Designing a nanobody against dihydroneopterin aldolase

The site on dihydroneopterin aldolase from Hellea posed a problem of mixed chemistry. Its helices and neighbouring loops placed leucines and isoleucines among acidic and basic side chains, so a binder had to cover nonpolar surface while accommodating the charges beside it. All structures and binding outcomes described here came from computation, and none was measured.

Target sequence: MLKVYENTSHTNLKPAKSAINDQVFIEGLVLQAQIGVFESERGIEQPVRFDISVDLGFLENTITDPTQNILRYDYIVEDVKKLLSKGHIDLVETLAESVAEICLLYDRAEQATVSVSKLSAFAEAEAVGVRITRYRDA

Starting nanobody sequence: QVQLVESGGGLVQPGGSLRLSCAASGFNFKRYFLNWYRQVPGQGLEWVTSILPFGNELYADSVKGRFTVSRDNPKSTVSLQMNSLKPEDTGVYYCMAERLMRDDNTHWGQGTQVTVSS

Residues are numbered sequentially along each chain, without an antibody numbering scheme. In the starting model, the nanobody's CDR2 loop lay against target L83 and the helical stretch from T94 to L105. CDR3 reached target Y75, D79, K82 and K86, while R31 in CDR1 formed a salt bridge with target D107. Each candidate was made from the running best and compared with it.

1. The first candidate combined N56T in CDR2 with R102Q in CDR3, and it ranked higher. N56 had hydrogen-bonded to target S98 and the backbone of T94, and through its own backbone to E101. Threonine kept that backbone bond and gave up the others for a side-chain hydrogen bond to target E101, whose carboxylate is a good acceptor for a hydroxyl. R102 had rested against target Y75, which glutamine only grazed, and binder F33 gained contact with target I102. Neither mutation could be credited alone, and both were carried forward.

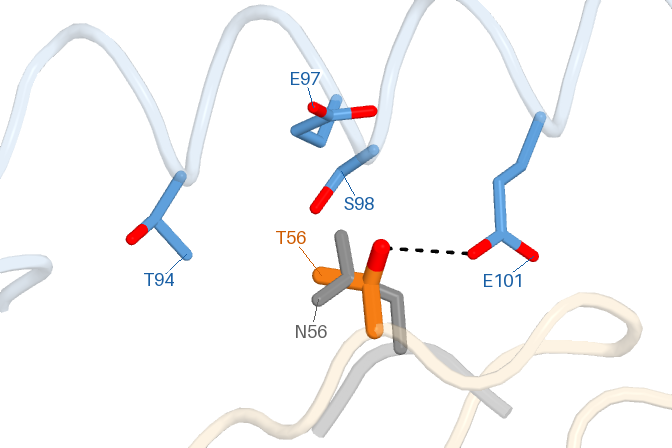
N56T is shown with target T94, E97, S98 and E101, with the old side chain in gray, the new one in orange and target residues in blue. Dashes in these pictures mark polar contacts in a single prediction; the text follows the consensus of the predictions, so the two can differ.

2. G55L, in CDR2, reduced predicted binding. The glycine backbone had hydrogen-bonded to target E101, whereas leucine made only marginal contact there, and binder F33 lost its contact with target I102. A bulky side chain may have been hard to accommodate at this point in the loop. Glycine was retained.

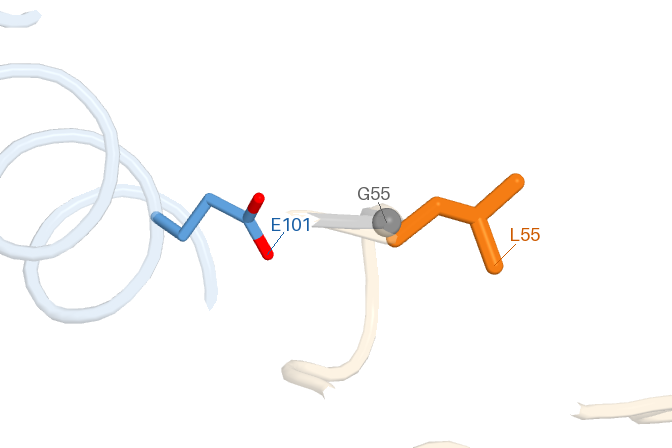
G55L is shown beside target E101.

3. With T56L, the candidate ranked lower. Leucine lay against target T94 and S98 but lost threonine's hydrogen bonds to E101. Binder F54 also lost its backbone bond to E101, and binder L52 and F33 lost contacts with target E101 and I102, respectively. The new nonpolar contact apparently could not replace the polar network around the glutamate, and T56 stayed.

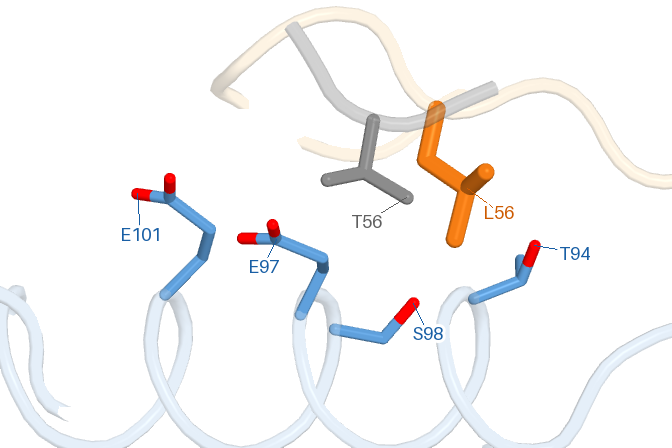
T56L is shown with target T94, E97, S98 and E101.

4. L52I, in CDR2, made predicted binding much weaker. Leucine had touched both target S98 and E101, while isoleucine reached only E101. The two side chains are isomers, but isoleucine branches closer to the backbone, so the result suggested a strict requirement for shape. The small change in contacts did not fully explain so large a drop. L52 was kept.

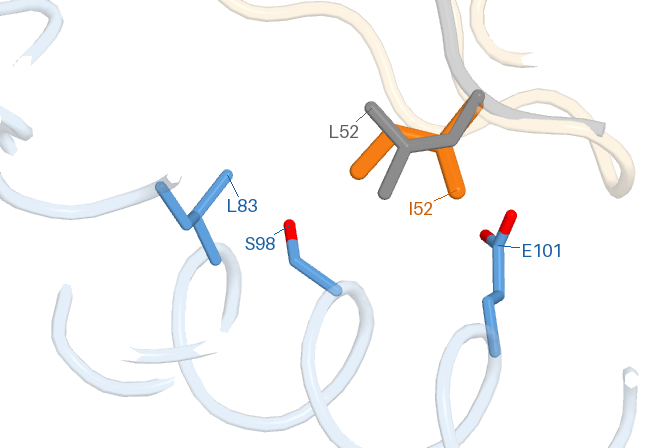
L52I is shown with target L83, S98 and E101.

5. Predicted binding improved with L100Y in CDR3. In the running best, leucine had lain against target D79 and K82. Tyrosine preserved those contacts and also reached target I102. Its broad ring probably covered more of a surface formed by the isoleucine and the nonpolar stems of the charged residues. This candidate became the running best.

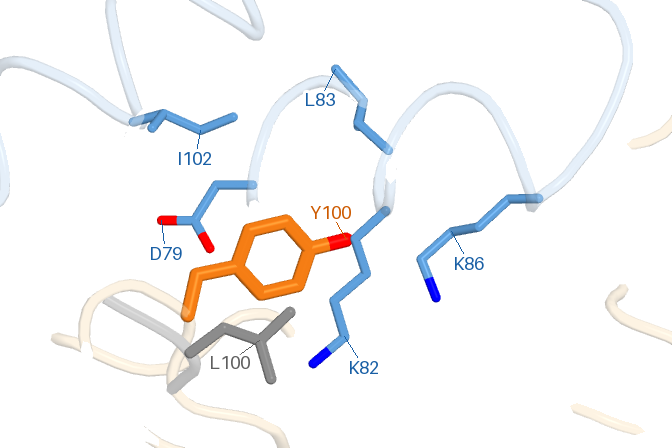
L100Y is shown with target D79, K82, L83, K86 and I102.

6. The pair T56R and Q102Y ranked far lower. Arginine replaced threonine's hydrogen bonds to target E101 with salt bridges to E97 and E101, and it also touched S98. However, binder G55 lost its backbone bond to E101, and binder L58 lost contact with target I89. Tyrosine at position 102 only skimmed target Y75, against which glutamine had settled in the running best. The loss could not be assigned to either mutation, but new salt bridges evidently did not guarantee a better design. Both mutations were discarded.

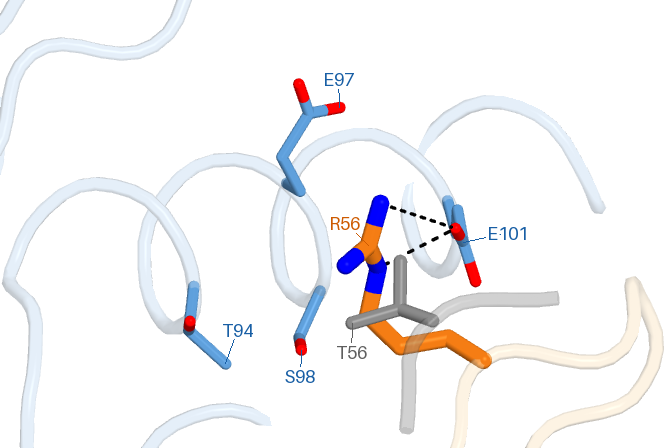
T56R is shown with target T94, E97, S98 and E101.

7. E98R, in CDR3, sharply reduced predicted binding. The glutamate had formed salt bridges with target K82 and K86. With arginine, the complex could not be modelled reliably, so no new contacts could be read. The likely cause was the replacement of an attractive charge by a repulsive one next to the lysines. E98 remained.

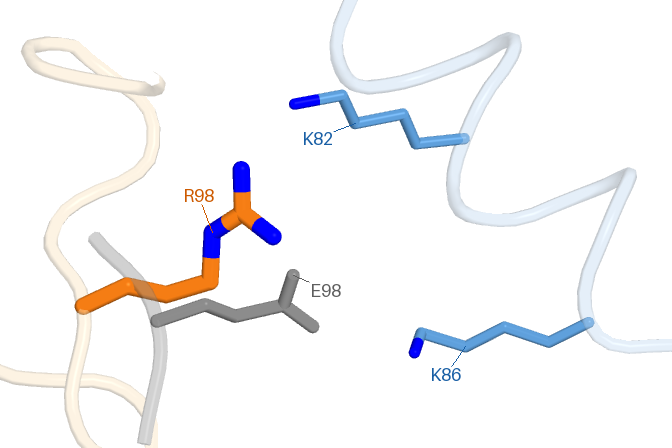
E98R is shown with target K82 and K86.

8. Predicted binding was much weaker with L58K in CDR2. Leucine had nestled against target L83 and I89. Lysine still touched I89 but traded nonpolar contact with L83 for a hydrogen bond to its backbone. Binder Y100 gained a hydrogen bond to target K86 as binder Y37 lost one, and the bond from binder G55 to target E101 disappeared. A charged group was probably a poor match for this nonpolar patch, and the mutation was dropped.

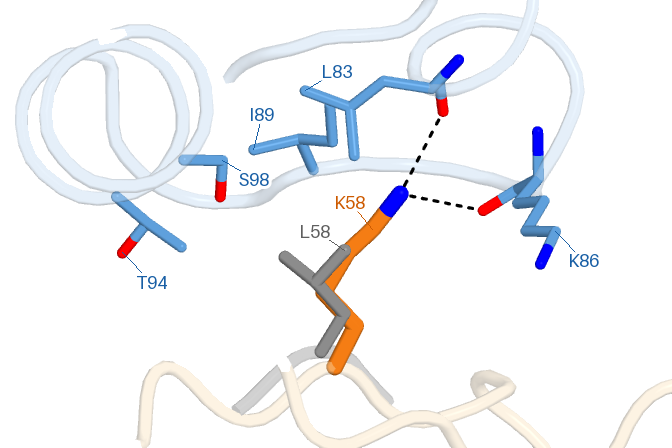
L58K is shown with target L83, K86, I89, T94 and S98.

9. S50A and L52D, made together in CDR2, gave a candidate that ranked far lower. S50 had been only lightly in contact with target K86, while L52 had rested on S98 and E101. The candidate had no dependable modelled binding position. Aspartate would have removed leucine's nonpolar bulk and put a negative charge near target E101, a plausible cause, although a contribution from S50A could not be excluded. Neither mutation was kept.

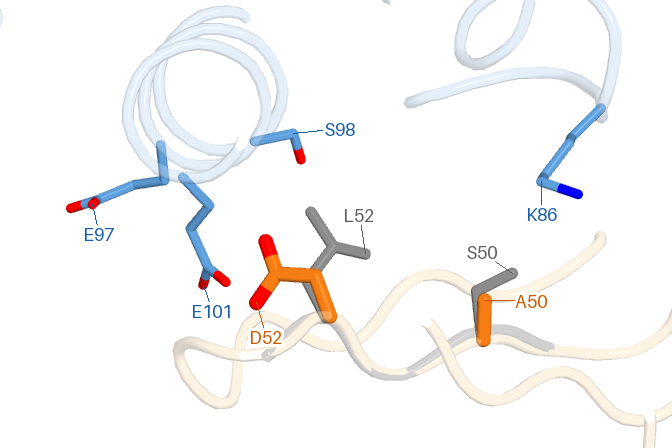
L52D and S50A are shown with target K86, E97, S98 and E101, with the variant laid onto the earlier design's pose.

10. G55S left predicted binding essentially unchanged. Like leucine before it, serine lost the backbone hydrogen bond to target E101 and made little contact in its place. Binder K64 also came near the like charge of target R42. Since both substitutions at position 55 lost the same bond, leucine's bulk seemed the better explanation for its lower rank. The running best kept glycine.

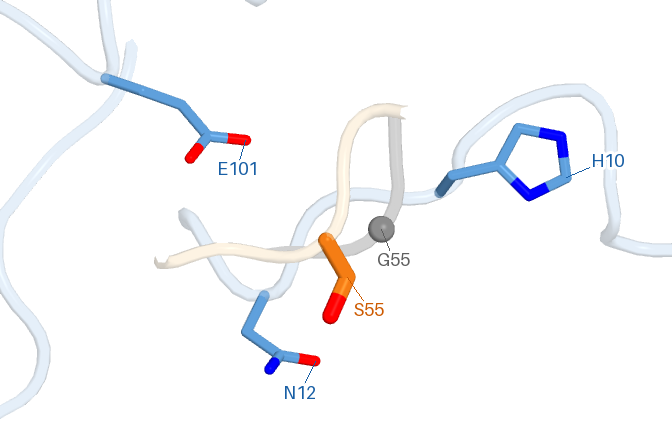
G55S is shown with target H10, N12 and E101.

11. The L58Q candidate ranked lower. Glutamine formed a hydrogen bond with target S98 but gave up leucine's contacts with L83 and I89, and binder K64 again approached target R42. Both polar replacements at position 58 had now gained a hydrogen bond and fared worse, which suggested that nonpolar contact was worth more here. L58 was retained.

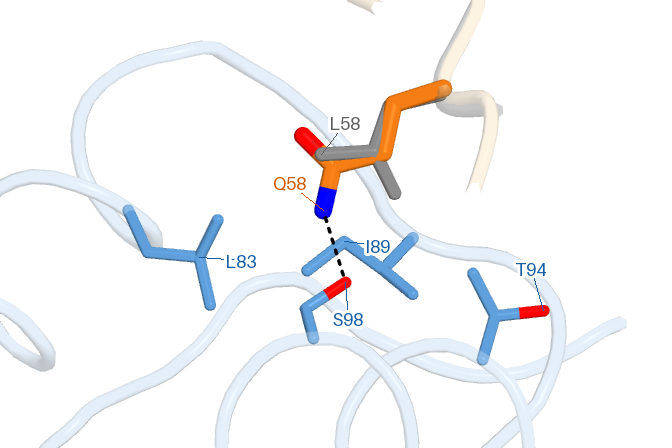
L58Q is shown with target L83, I89, T94 and S98.

12. Combining F54Y in CDR2 with Y100E in CDR3 reduced predicted binding. Tyrosine at position 54 kept phenylalanine's backbone bond to target E101 and its contacts with E101 and L104, but no longer reached L105. Glutamate at position 100 lost the ring's close fit against target D79, K82 and I102, and only brushed D79 and Y106. Binder M101 exchanged contact with target Y106 for K82. Lost nonpolar contact at either mutated position could have been responsible, and both mutations were set aside.

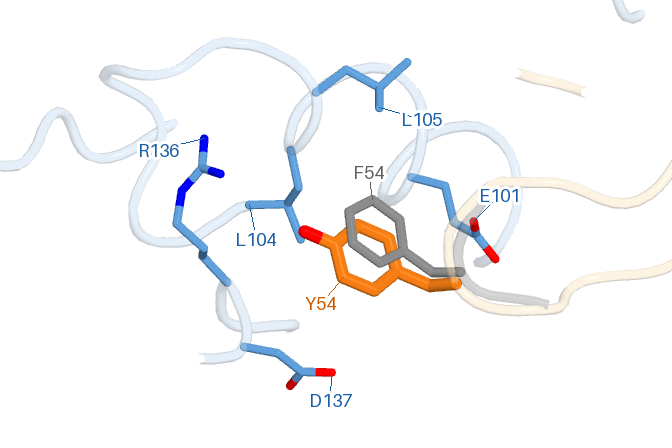
F54Y is shown with target E101, L104, L105, R136 and D137.

13. With E98K, predicted binding was far weaker. The salt bridges to target K82 and K86 were gone, the new lysine sat near the like charge of K82, and the nanobody shifted on the target. Binder R99 gained a hydrogen bond to the backbone of target L105, but binder Y37, F54 and G55 lost interactions with target K86, L105 and E101, respectively. Together with E98R, this pointed to charge reversal as the cause. Glutamate stayed in place.

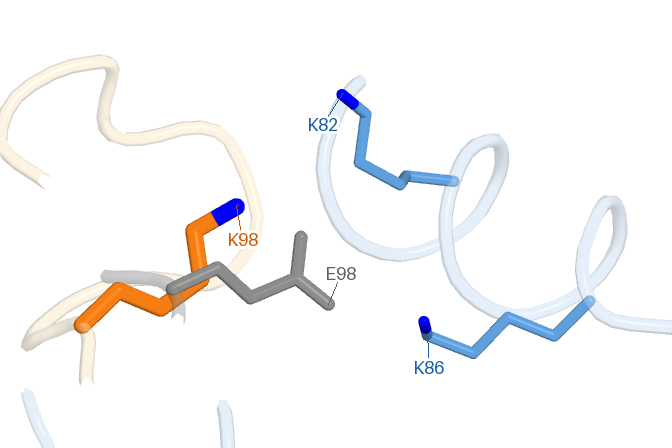
E98K is shown with target K82 and K86.

14. P53L, in CDR2, ranked higher. Leucine preserved proline's contact with target L105 and added a backbone hydrogen bond to E101. Proline has no backbone NH to donate, so its replacement plausibly supplied a new partner for the carboxylate. Binder R31 gained a hydrogen bond to the backbone of target L104, and binder F33 reached E101. The improvement came despite binder G55 losing its bond to E101 and binder F54 losing contact with L105. The mutation was carried forward.

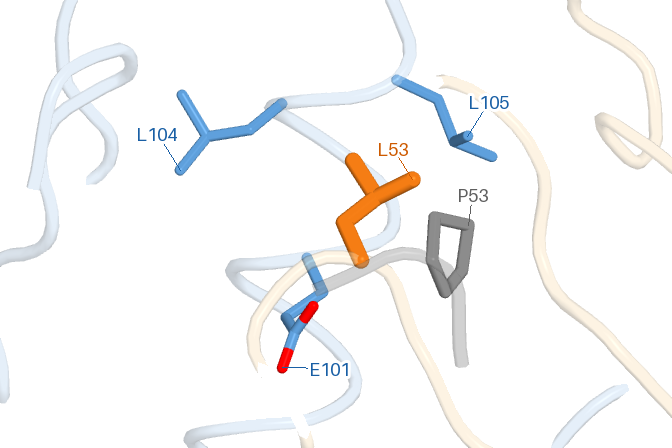
P53L is shown with target E101, L104 and L105.

15. Y59R in CDR2, together with Y100N in CDR3, greatly reduced predicted binding. Position 59 had little contact with target H88 as either tyrosine or arginine. Asparagine at position 100 gave up tyrosine's contacts with target D79, K82 and I102, leaving only glancing ones with D79 and L105. Binder Y37 and R99 lost hydrogen bonds to the target, and binder M101 lost contact with target Y75 while gaining K82. Removal of the ring at position 100 was the likelier cause, although the pairing left this unproven. Neither mutation was adopted.

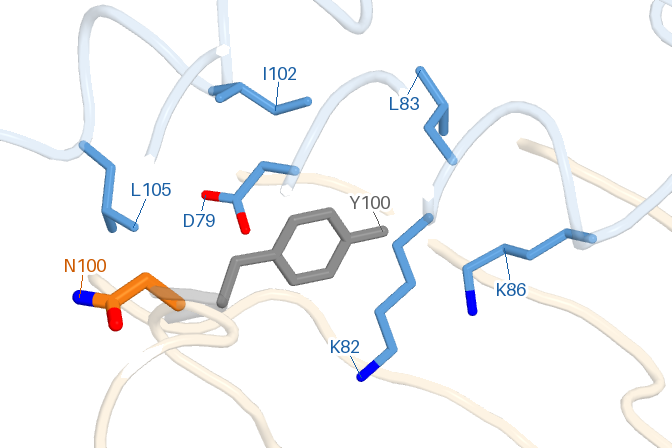
Y100N is shown with target D79, K82, L83, K86, I102 and L105.

The best design overall was candidate 14, which carried P53L, N56T, L100Y and R102Q. It ranked far higher than the starting nanobody, and its interface was predicted with confidence.

Final nanobody sequence: QVQLVESGGGLVQPGGSLRLSCAASGFNFKRYFLNWYRQVPGQGLEWVTSILLFGTELYADSVKGRFTVSRDNPKSTVSLQMNSLKPEDTGVYYCMAERYMQDDNTHWGQGTQVTVSS

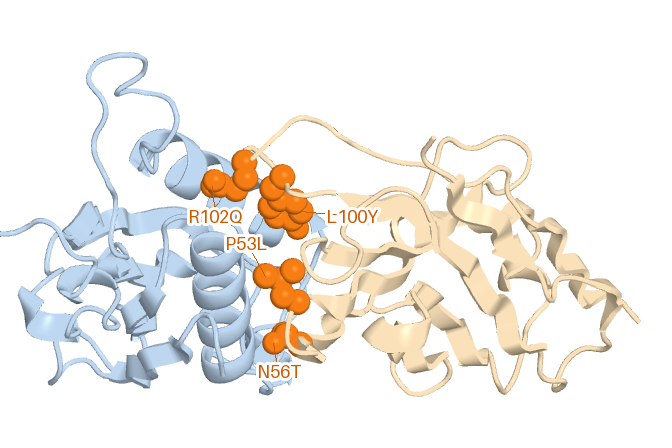
The whole final complex is shown with the target in pale blue, the binder in pale orange and the side chains that differ from the start as orange spheres.

The predictions favored a CDR2 loop that surrounded target E101 with hydrogen-bond donors, supplied by the backbones of binder L53, F54 and T56 and by the threonine hydroxyl. Around this polar centre they favored well-fitting nonpolar side chains: leucine at binder position 52 against target S98 and E101, at 53 against L105, and at 58 against I89. Position 55 tolerated a small residue, either glycine or serine. In CDR3, they favored an acidic residue at position 98 facing the target lysines, and a tyrosine ring at 100 spanning target D79, K82 and I102. Binder R31, R99, D61 and K64 formed further salt bridges in the final model, though no mutation tested them.

The changes to avoid, according to the predictions, were a positive charge at binder position 98, a polar or charged side chain at 58, isoleucine at 52, and leucine at 55 or 56. Aspartate at 52, arginine at 56 and smaller polar residues at 100 also appeared unfavorable, but each was tested only alongside another mutation. Across the site, the models gave little reward for a new hydrogen bond or salt bridge that came at the cost of an existing close fit.